# A minibinder against a bacterial N-acetyltransferase

The binder covered a surface of a bacterial N-acetyltransferase made of two β-strands, a helix and their adjoining loops. It was a 72-residue minibinder whose own strand ran between the two target strands, hydrogen-bonding to both, while two of its helices rested alongside. Every structure and binding outcome here was computed, and nothing was measured.

Target: MRAVSRQHKPTWGPCATGVGRSARLRPVGDEAASRTRMATSDDAEAIAGIYNQGIAERIATFETEPRSAADIARQLAEKGDRFPTVVVERDGCIVAWAGAGPYRSRPAYAGVAEHSVYVDRAARGTGAGRLALDALAAAYRERGFWKLCSRIFPENAASITLHARAGFRVVGVYRRHGKLGDE

Starting binder: MTLEELFEQIFEAAKEEMPDASEEQLEEFAGYMKNALSKFLIENGEDPDEFEVEEIIIEQDGDDEDAFAFFN

Predicted starting complex, target first:
């Protein structure tokens, strides 16, 4: 519950209030707070934008195709209520998101989801990723999932740090896709 | 990436994520992560000093408090 954040005394609504006082890009003390919610197709452009930032920052090591807003909207529809996507909204703007999908097709893994968390470049180091991850975990717990897992490249130390602080543990380490598996 | 390189990167990332943390707290956190990876590698017959990490699998599960964190 964000009772303190909702106890702000704004002259205006969350996003519009910043314009008149130049506080839109940073919270005004007791006026604005982050909130989490389920993504809708209206969020697709913001989600795609944040996703594509991560691609540009990692191009030297890995290849990943950019996603359009249409791609994201299609994904949201395909995932439906079973695999919700969550967004973190700060001053009416999306600053982070997290989503997940099935881990494996076998019934023994039906309660396991493979997730990812993405944070807008300007919101990194502000707690937005943790809010997204916590909201995702809560939404998936409500749906009967009992495990979240993620595959993280070592170059993504921010994600490793975020997940470790959230209580995740290392359960696998690979050299070039399953080199350990040939043992 | 070697575990020493990973430790350094985690230390710097943790500093950004925890701006109020002391340097000692950041070293403890990054050391915890390095030790967890080293232990995992040793248990799988690898030499942590020679291993170059390409991908890390992390999860929150029920072999300790992870599953309970999802149900709190």
């Amino acid at each position: 519950m964000r009772a303190v954040s909702r106890q702000h005394k704004p002259t205006w609504g969350p996003c519009a209030t910043g314009v008149g006082r130049s506080a839109r890009l940073r919270p005004v003390g007791d006026e604005a707070a982050s909130r989490t919610r389920m993504a809708t197709s209206d969020d697709a452009e913001a989600i795609a934008g944040i996703y594509n930032q991560g691609i540009a920052e990692r191009i030297a090591t890995f290849e990943t195709e950019p996603r359009s807003a249409a791609d994201i909207a299609r994904q949201l529809a395909e995932k439906g209520d079973r695999f919700p996507t969550v967004v973190v909204e700060r001053d009416g703007c999306i600053v982070a998101w997290a989503g997940a999908g099935p881990y494996r097709s076998r019934p023994a893994y039906a309660g396991v989801a493979e997730h990812s968390v993405y944070v807008d470049r300007a919101a990194r180091g502000t707690g937005a990723g943790r809010l997204a991850l916590d909201a995702l975990a809560a939404a998936y717990r409500e749906r009967g999932f009992w495990k979240l897992c993620s595959r993280i490249f070592p170059e993504n130390a921010a994600s490793i740090t975020l997940h470790a602080r959230a209580g995740f543990r290392v359960v696998g380490v690979y050299r070039r896709h399953g080199k350990l598996g040939d043992e | 990436m070697t575990l020493e390189e990973l430790f350094e990167q985690i230390f710097e990332a943790a500093k950004e994520e925890m701006p109020d943390a002391s340097e000692e707290q950041l070293e403890e956190f990054a050391g915890y992560m390095k030790n967890a990876l080293s232990k995992f590698l040793i248990e799988n017959g690898e030499d942590p000093d020679e291993f170059e990490v390409e991908e890390i699998i992390i999860e929150q599960d029920g072999d300790d408090e992870d599953a309970f964190a999802f149900f709190n």

Each mutant was made from the working design, the best so far, and compared with it. Substitutions are always in the binder, and the residues they contact are the target's.

## The binder strand and the loop leading into it

The first mutant was Ala21Phe + Val53Ala + Glu59Phe. Loop residue Ala21 had no steady partner, and Val53 lay against Pro154 and Val173. Glu59, on the strand, touched Cys149 and Val171, formed a salt bridge with Lys147 and shared a backbone hydrogen bond with Arg169. Predicted association was disfavored relative to the working design. The mutant could not be placed reliably. Phenylalanine cannot keep the salt bridge and alanine offers less nonpolar surface, so either may have contributed.

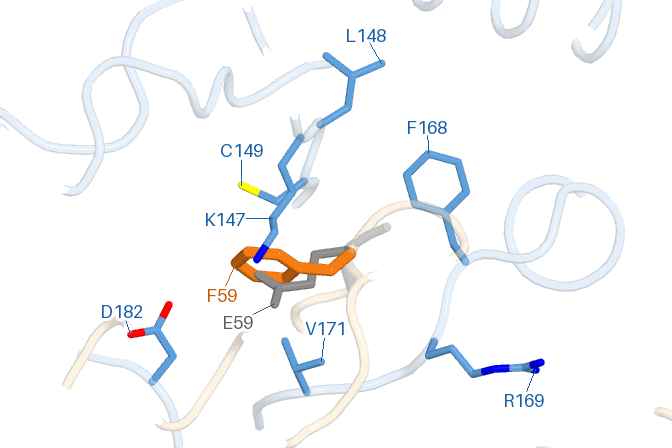
Glu59Phe near target Lys147, Cys149 and Val171, with the old side chain gray, the new one orange and target residues blue. Dashes in these pictures mark polar contacts in a single prediction; the discussion ignores those that don't recur across predictions.

Glu54Gly altered the start of the strand, where the glutamate rested on Arg175 and Arg176 and made a backbone hydrogen bond with Tyr174. This substitution gave an improved predicted affinity and was carried forward. Glycine kept the Tyr174 bond, and binder Glu52 and Val53 gained hydrogen bonds to Arg176, though some contact with Val173 and Arg151 was lost. Removing the side chain may have let the loop settle closer to the target.

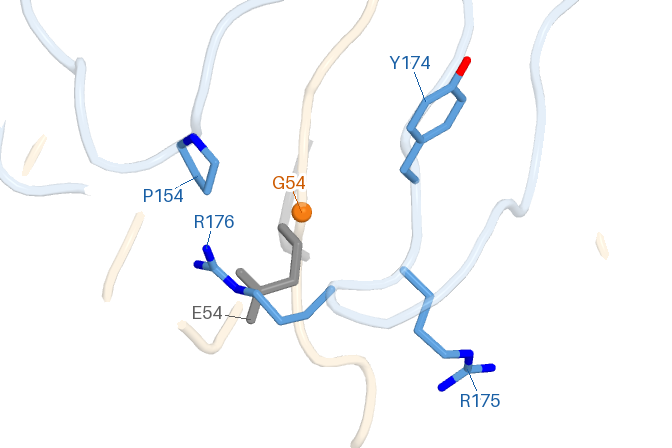
Glu54Gly beside target Tyr174, Arg175 and Arg176.

Glu52His + Gly54Arg + Ile58Pro changed the residues bonded through their backbones to Arg176, Tyr174 and Ser150, respectively. Ile58 also sat among Ile152, His163, Phe168 and Val170. The computed call was that binding was sharply down. No dependable complex emerged. Proline lacks the amide hydrogen used in strand pairing, and Arg54 would bring positive charge near the target's arginines, but these effects were not separated.

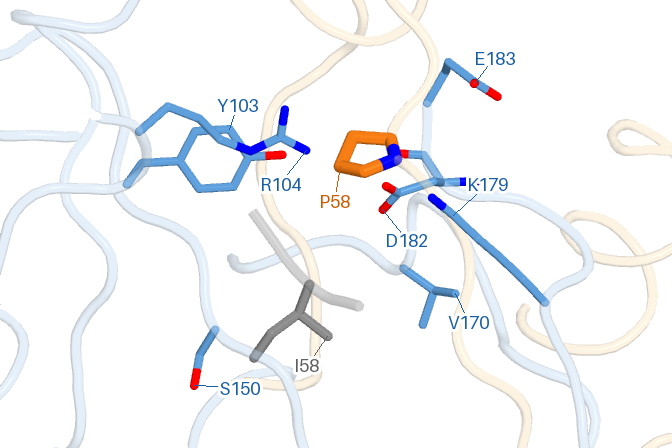
Ile58Pro, with the mutant laid onto the earlier design's pose, shown with target Ser150 and Val170.

In Val53Asn + Glu65Gln, the valine had touched Pro154 and hydrogen-bonded to Arg176, while Glu65 had no regular partner. When the pair entered the working design, predicted binding declined. The binder's position became uncertain, perhaps because a polar amide suited the nonpolar surface around Pro154 poorly.

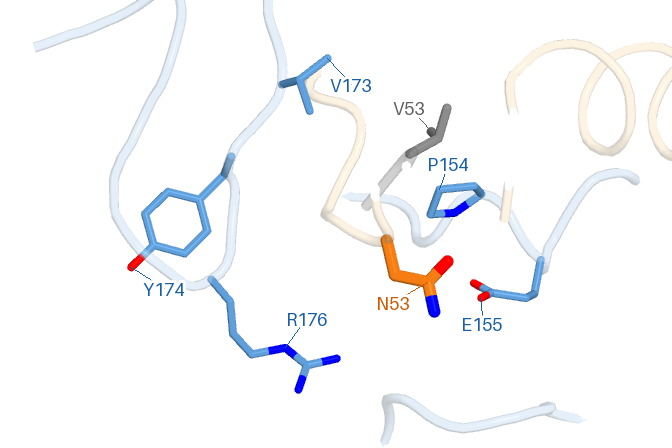
Val53Asn near target Pro154, Val173 and Arg176.

## The strand and the surrounding helices and loops

Ile10Leu + Ile57Leu + Phe68Leu placed leucine at three sites. Helical Ile10 had touched Ile160, Ile57 had lain along Val171, Gly172 and Tyr174, and Phe68 had grazed Gly167. The mutant was expected to leave binding about as it was, and it was not kept. Leu10 added Ala157, Leu57 kept its backbone bonds but lost Tyr174, and Leu68 had no steady contact. Small gains and losses among similar nonpolar residues may have balanced.

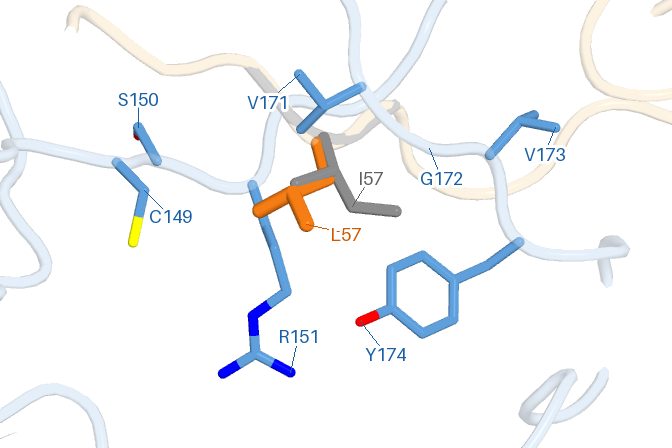
Ile57Leu beside target Val171, Gly172 and Tyr174.

Phe51Leu + Glu55Asn + Glu59Phe involved both ends of the strand region. Phe51 had covered Val173, Tyr174 and Arg175, Glu55 had touched Phe153 and bonded to the Tyr174 backbone, and Glu59 had paired with Lys147. Modelled association was strongly disfavored. With no trustworthy placement to inspect, the smaller side chain at 51 and the missing charge at 59 were only plausible causes.

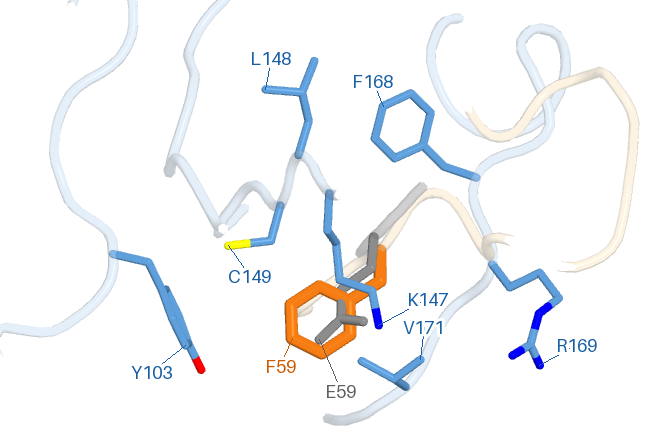
Glu59Phe with target Lys147, Cys149, Arg169 and Val171.

Leu6Met + Asp63Ile changed a helical leucine resting on Pro154 and a loop aspartate with no lasting contact. Predicted affinity was compromised. Met6 still touched Pro154 and Ile63 found no partner, but the binder shifted. Its Gly62 lost a backbone bond to Trp146, while its Glu55 gained a salt bridge to Arg151. These mixed changes did not clearly explain the result.

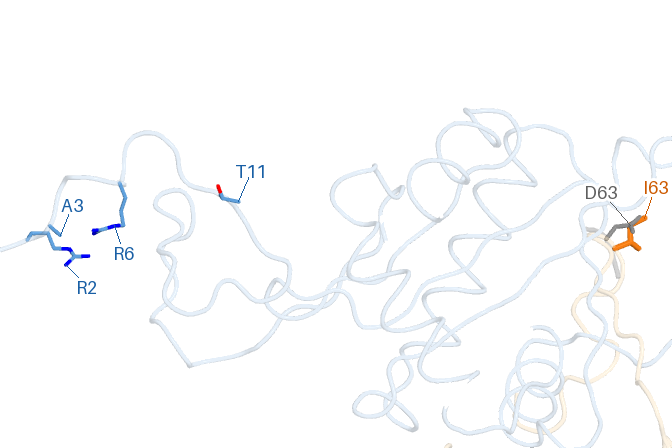
Asp63Ile with the target's Arg2, Ala3, Arg6 and Thr11.

Glu52Leu + Gly54Asp + Asp63Glu replaced the residues bonded to Arg176 and Tyr174, plus the unengaged Asp63. The prediction was that binding was down. No well-defined complex was obtained. Restoring a side chain at 54 may have undone the benefit of glycine, even with a charge that complemented the nearby arginines.

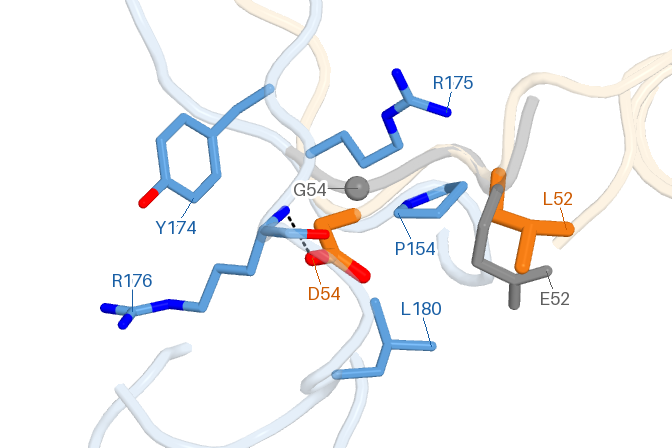
Gly54Asp and Glu52Leu near target Tyr174, Arg175 and Arg176.

Glu55Arg + Glu59Phe + Asp66Val removed three acidic groups. Glu55 had contacted Phe153 and Tyr174, Glu59 had held the Lys147 salt bridge, and Asp66 had no consistent partner. With these substitutions, modelled binding declined steeply. The binding mode was unresolved, but losing negative charge beside Lys147 and adding positive charge near Arg151 were both plausible penalties.

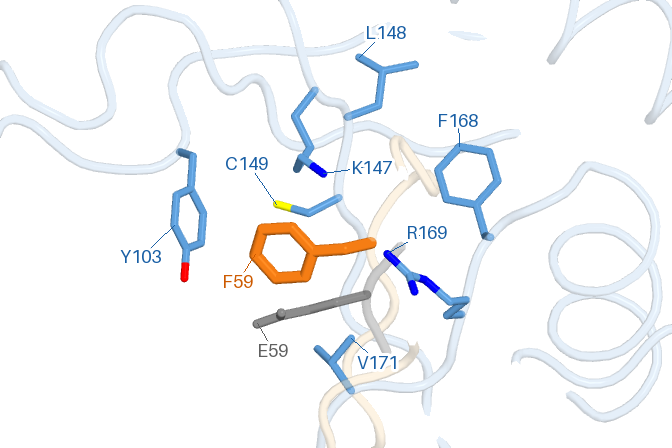
Glu59Phe shown with target Lys147, Phe168 and Val171.

In Phe51Tyr + Gly54Met, the phenylalanine had lain over Val173, Tyr174 and Arg175, and the glycine had made only its Tyr174 backbone bond. The pair was expected to weaken binding greatly. The mutant had no reliable position on the target. Methionine may have crowded the strand entrance, although the added hydroxyl at 51 could also have been responsible.

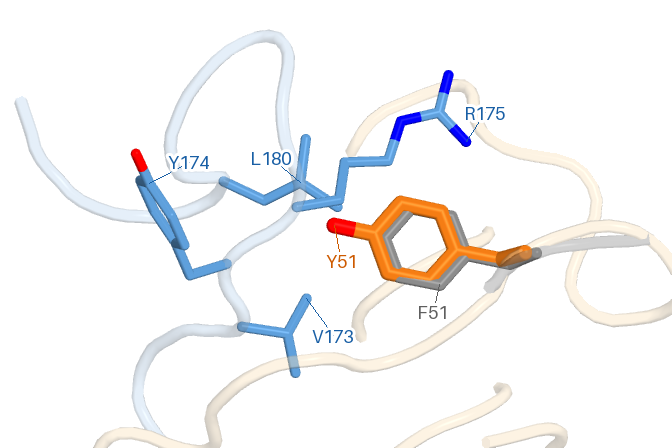
Phe51Tyr beside target Val173, Tyr174 and Arg175.

Phe29Tyr + Glu59Lys changed a ring in the binder's second helix, which contacted Thr161, Ala164 and Arg165, and reversed the charge facing Lys147. Predicted association was disfavored. The binder shifted, Tyr29 only brushed Ala164, and binder Met33, Leu37 and Phe40 each lost contact with a partner. Lys59 kept its neighbors and backbone bond but not the salt bridge. Charge repulsion, a poorly accommodated hydroxyl or both may have displaced the binder.

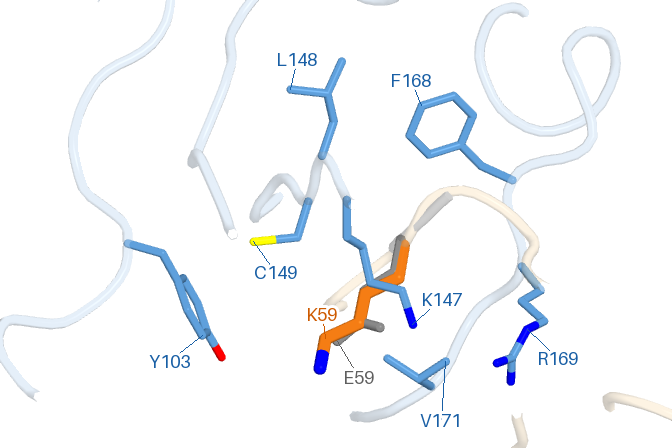
Glu59Lys near target Lys147, Cys149 and Val171.

## The far end of the strand and the following loop

Asp64Gly removed a loop side chain that had only skimmed Arg169. Predicted affinity was conserved, and the substitution was not adopted. Glycine made just a marginal contact with Arg141, suggesting that this position contributed little.

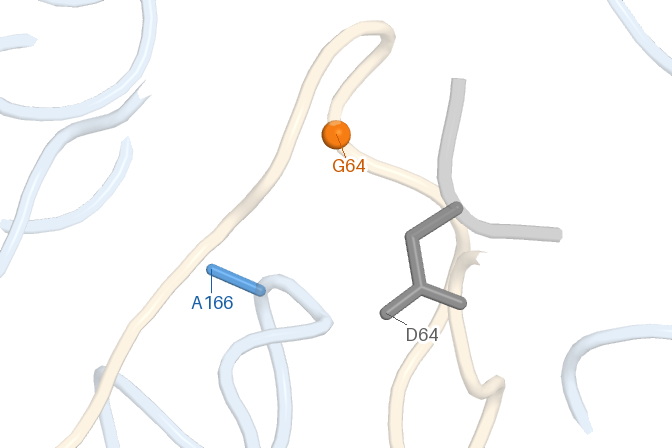
Asp64Gly near target Ala166, with the old binder laid onto the new pose.

Ile58Met + Gln60Asn altered two strand residues. Ile58 had sat among Ser150, Ile152, His163, Phe168, Arg169 and Val170, while Gln60 had touched Phe168 and hydrogen-bonded to the backbones of Leu148 and Ala166. The computed call was that binding was up, and the mutant became the working design. Both positions kept their strand pairing. Met58 gave up packing against Ser150 but reached Ile160 and Ala164, the shorter Asn60 lost the Ala166 bond, and binder Glu55 gained a salt bridge to Arg151. Flexible methionine may have filled the pocket better, though it was not tested alone.

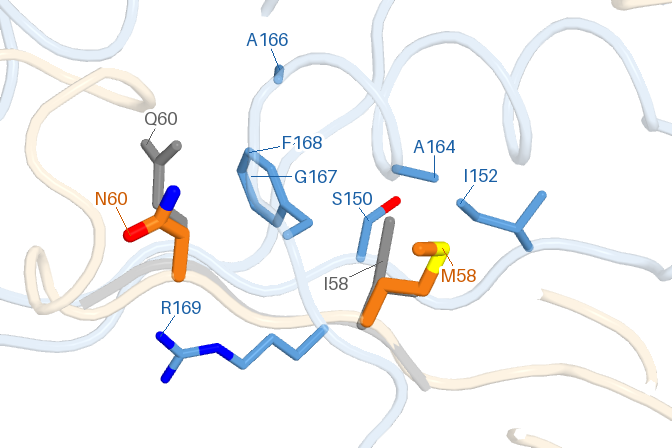
Ile58Met and Gln60Asn among target Ser150, Ile152, Ala164, Ala166 and Phe168.

Asp66Glu lengthened a loop residue that had been in slight contact with Arg130. Modelled binding held steady, and the working design stayed unchanged. Glu66 merely grazed Gly167, as would fit a peripheral position.

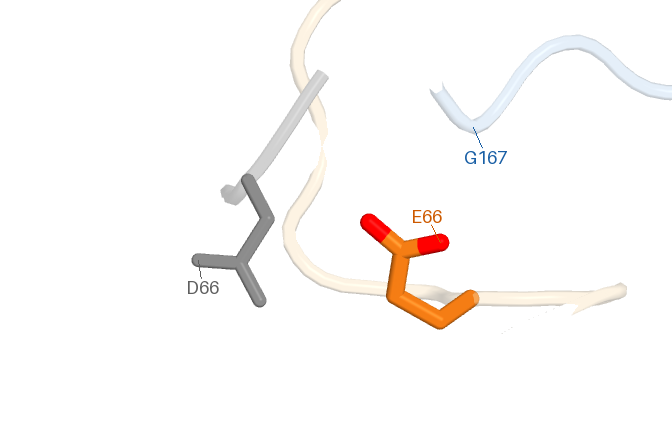
Asp66Glu near target Gly167, with the old binder laid onto the new pose.

## The nonpolar patch around target Val170 and Val173

Phe40Val + Val53Ile + Ile56Val resized three nonpolar residues. Helical Phe40 had covered Val171, Gly172 and Val173. Val53 had touched Pro154 and bonded to Arg176, and Ile56 had touched Pro154 and Val170 while pairing with Ile152. The mutant was expected to improve binding greatly and was kept. Val40 added Val170, Ile53 added Val173, and Val56 exchanged Pro154 for Ile160 while keeping its backbone bond. Binder Leu6 and Ala13 also reached Ile160 and Ala158, respectively, although positions 52 and 53 lost their bonds to Arg176. The new sizes probably allowed a closer fit, but no single substitution could be credited.

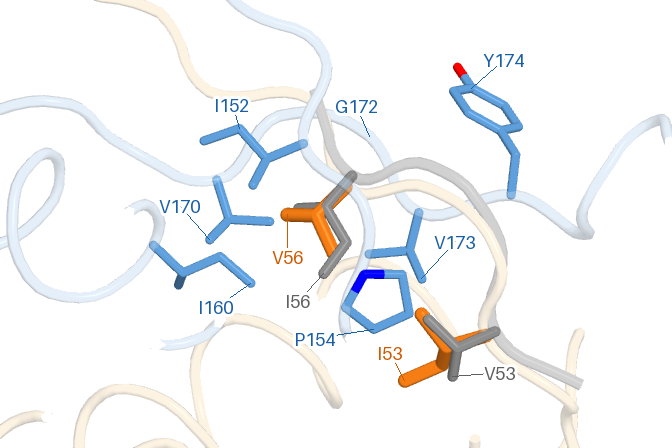
Ile56Val and Val53Ile among target Ile152, Pro154, Ile160, Val170 and Val173.

## What this target wants from a binder

The best design carried Phe40Val + Val53Ile + Glu54Gly + Ile56Val + Ile58Met + Gln60Asn. It was predicted to bind far better than the start, with a confidently modelled interface.

Final binder: MTLEELFEQIFEAAKEEMPDASEEQLEEFAGYMKNALSKVLIENGEDPDEFEIGEVIMENDGDDEDAFAFFN

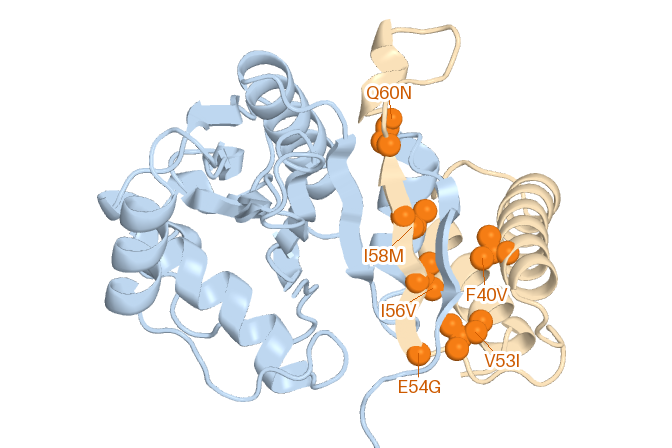
The final complex, with the target pale blue, the binder pale orange and side chains that differ from the start as orange spheres.

The predictions favored an unbroken strand at binder positions 54–60, paired with target Leu148–Ile152 on one side and Arg169–Tyr174 on the other. Glycine at 54 was the only improvement isolated by a single substitution. Nonpolar side chains of fitting size carried the packing: valine at 40 and 56 against target Val170, isoleucine at 53 against Pro154 and Val173, and methionine at 58 reaching the target helix. The best design also retained Phe29 on that helix, Phe51 over Tyr174 and Arg175, and Glu59 opposite Lys147. Binder positions 64 and 66 mattered little in the substitutions tried.

The predictions argued against proline in the strand, a side chain at 54, a small or polar residue at 53, replacing Phe29 or Phe51, and losing the negative charge at 59. These cautions rested mostly on combined substitutions, so each remained an inference.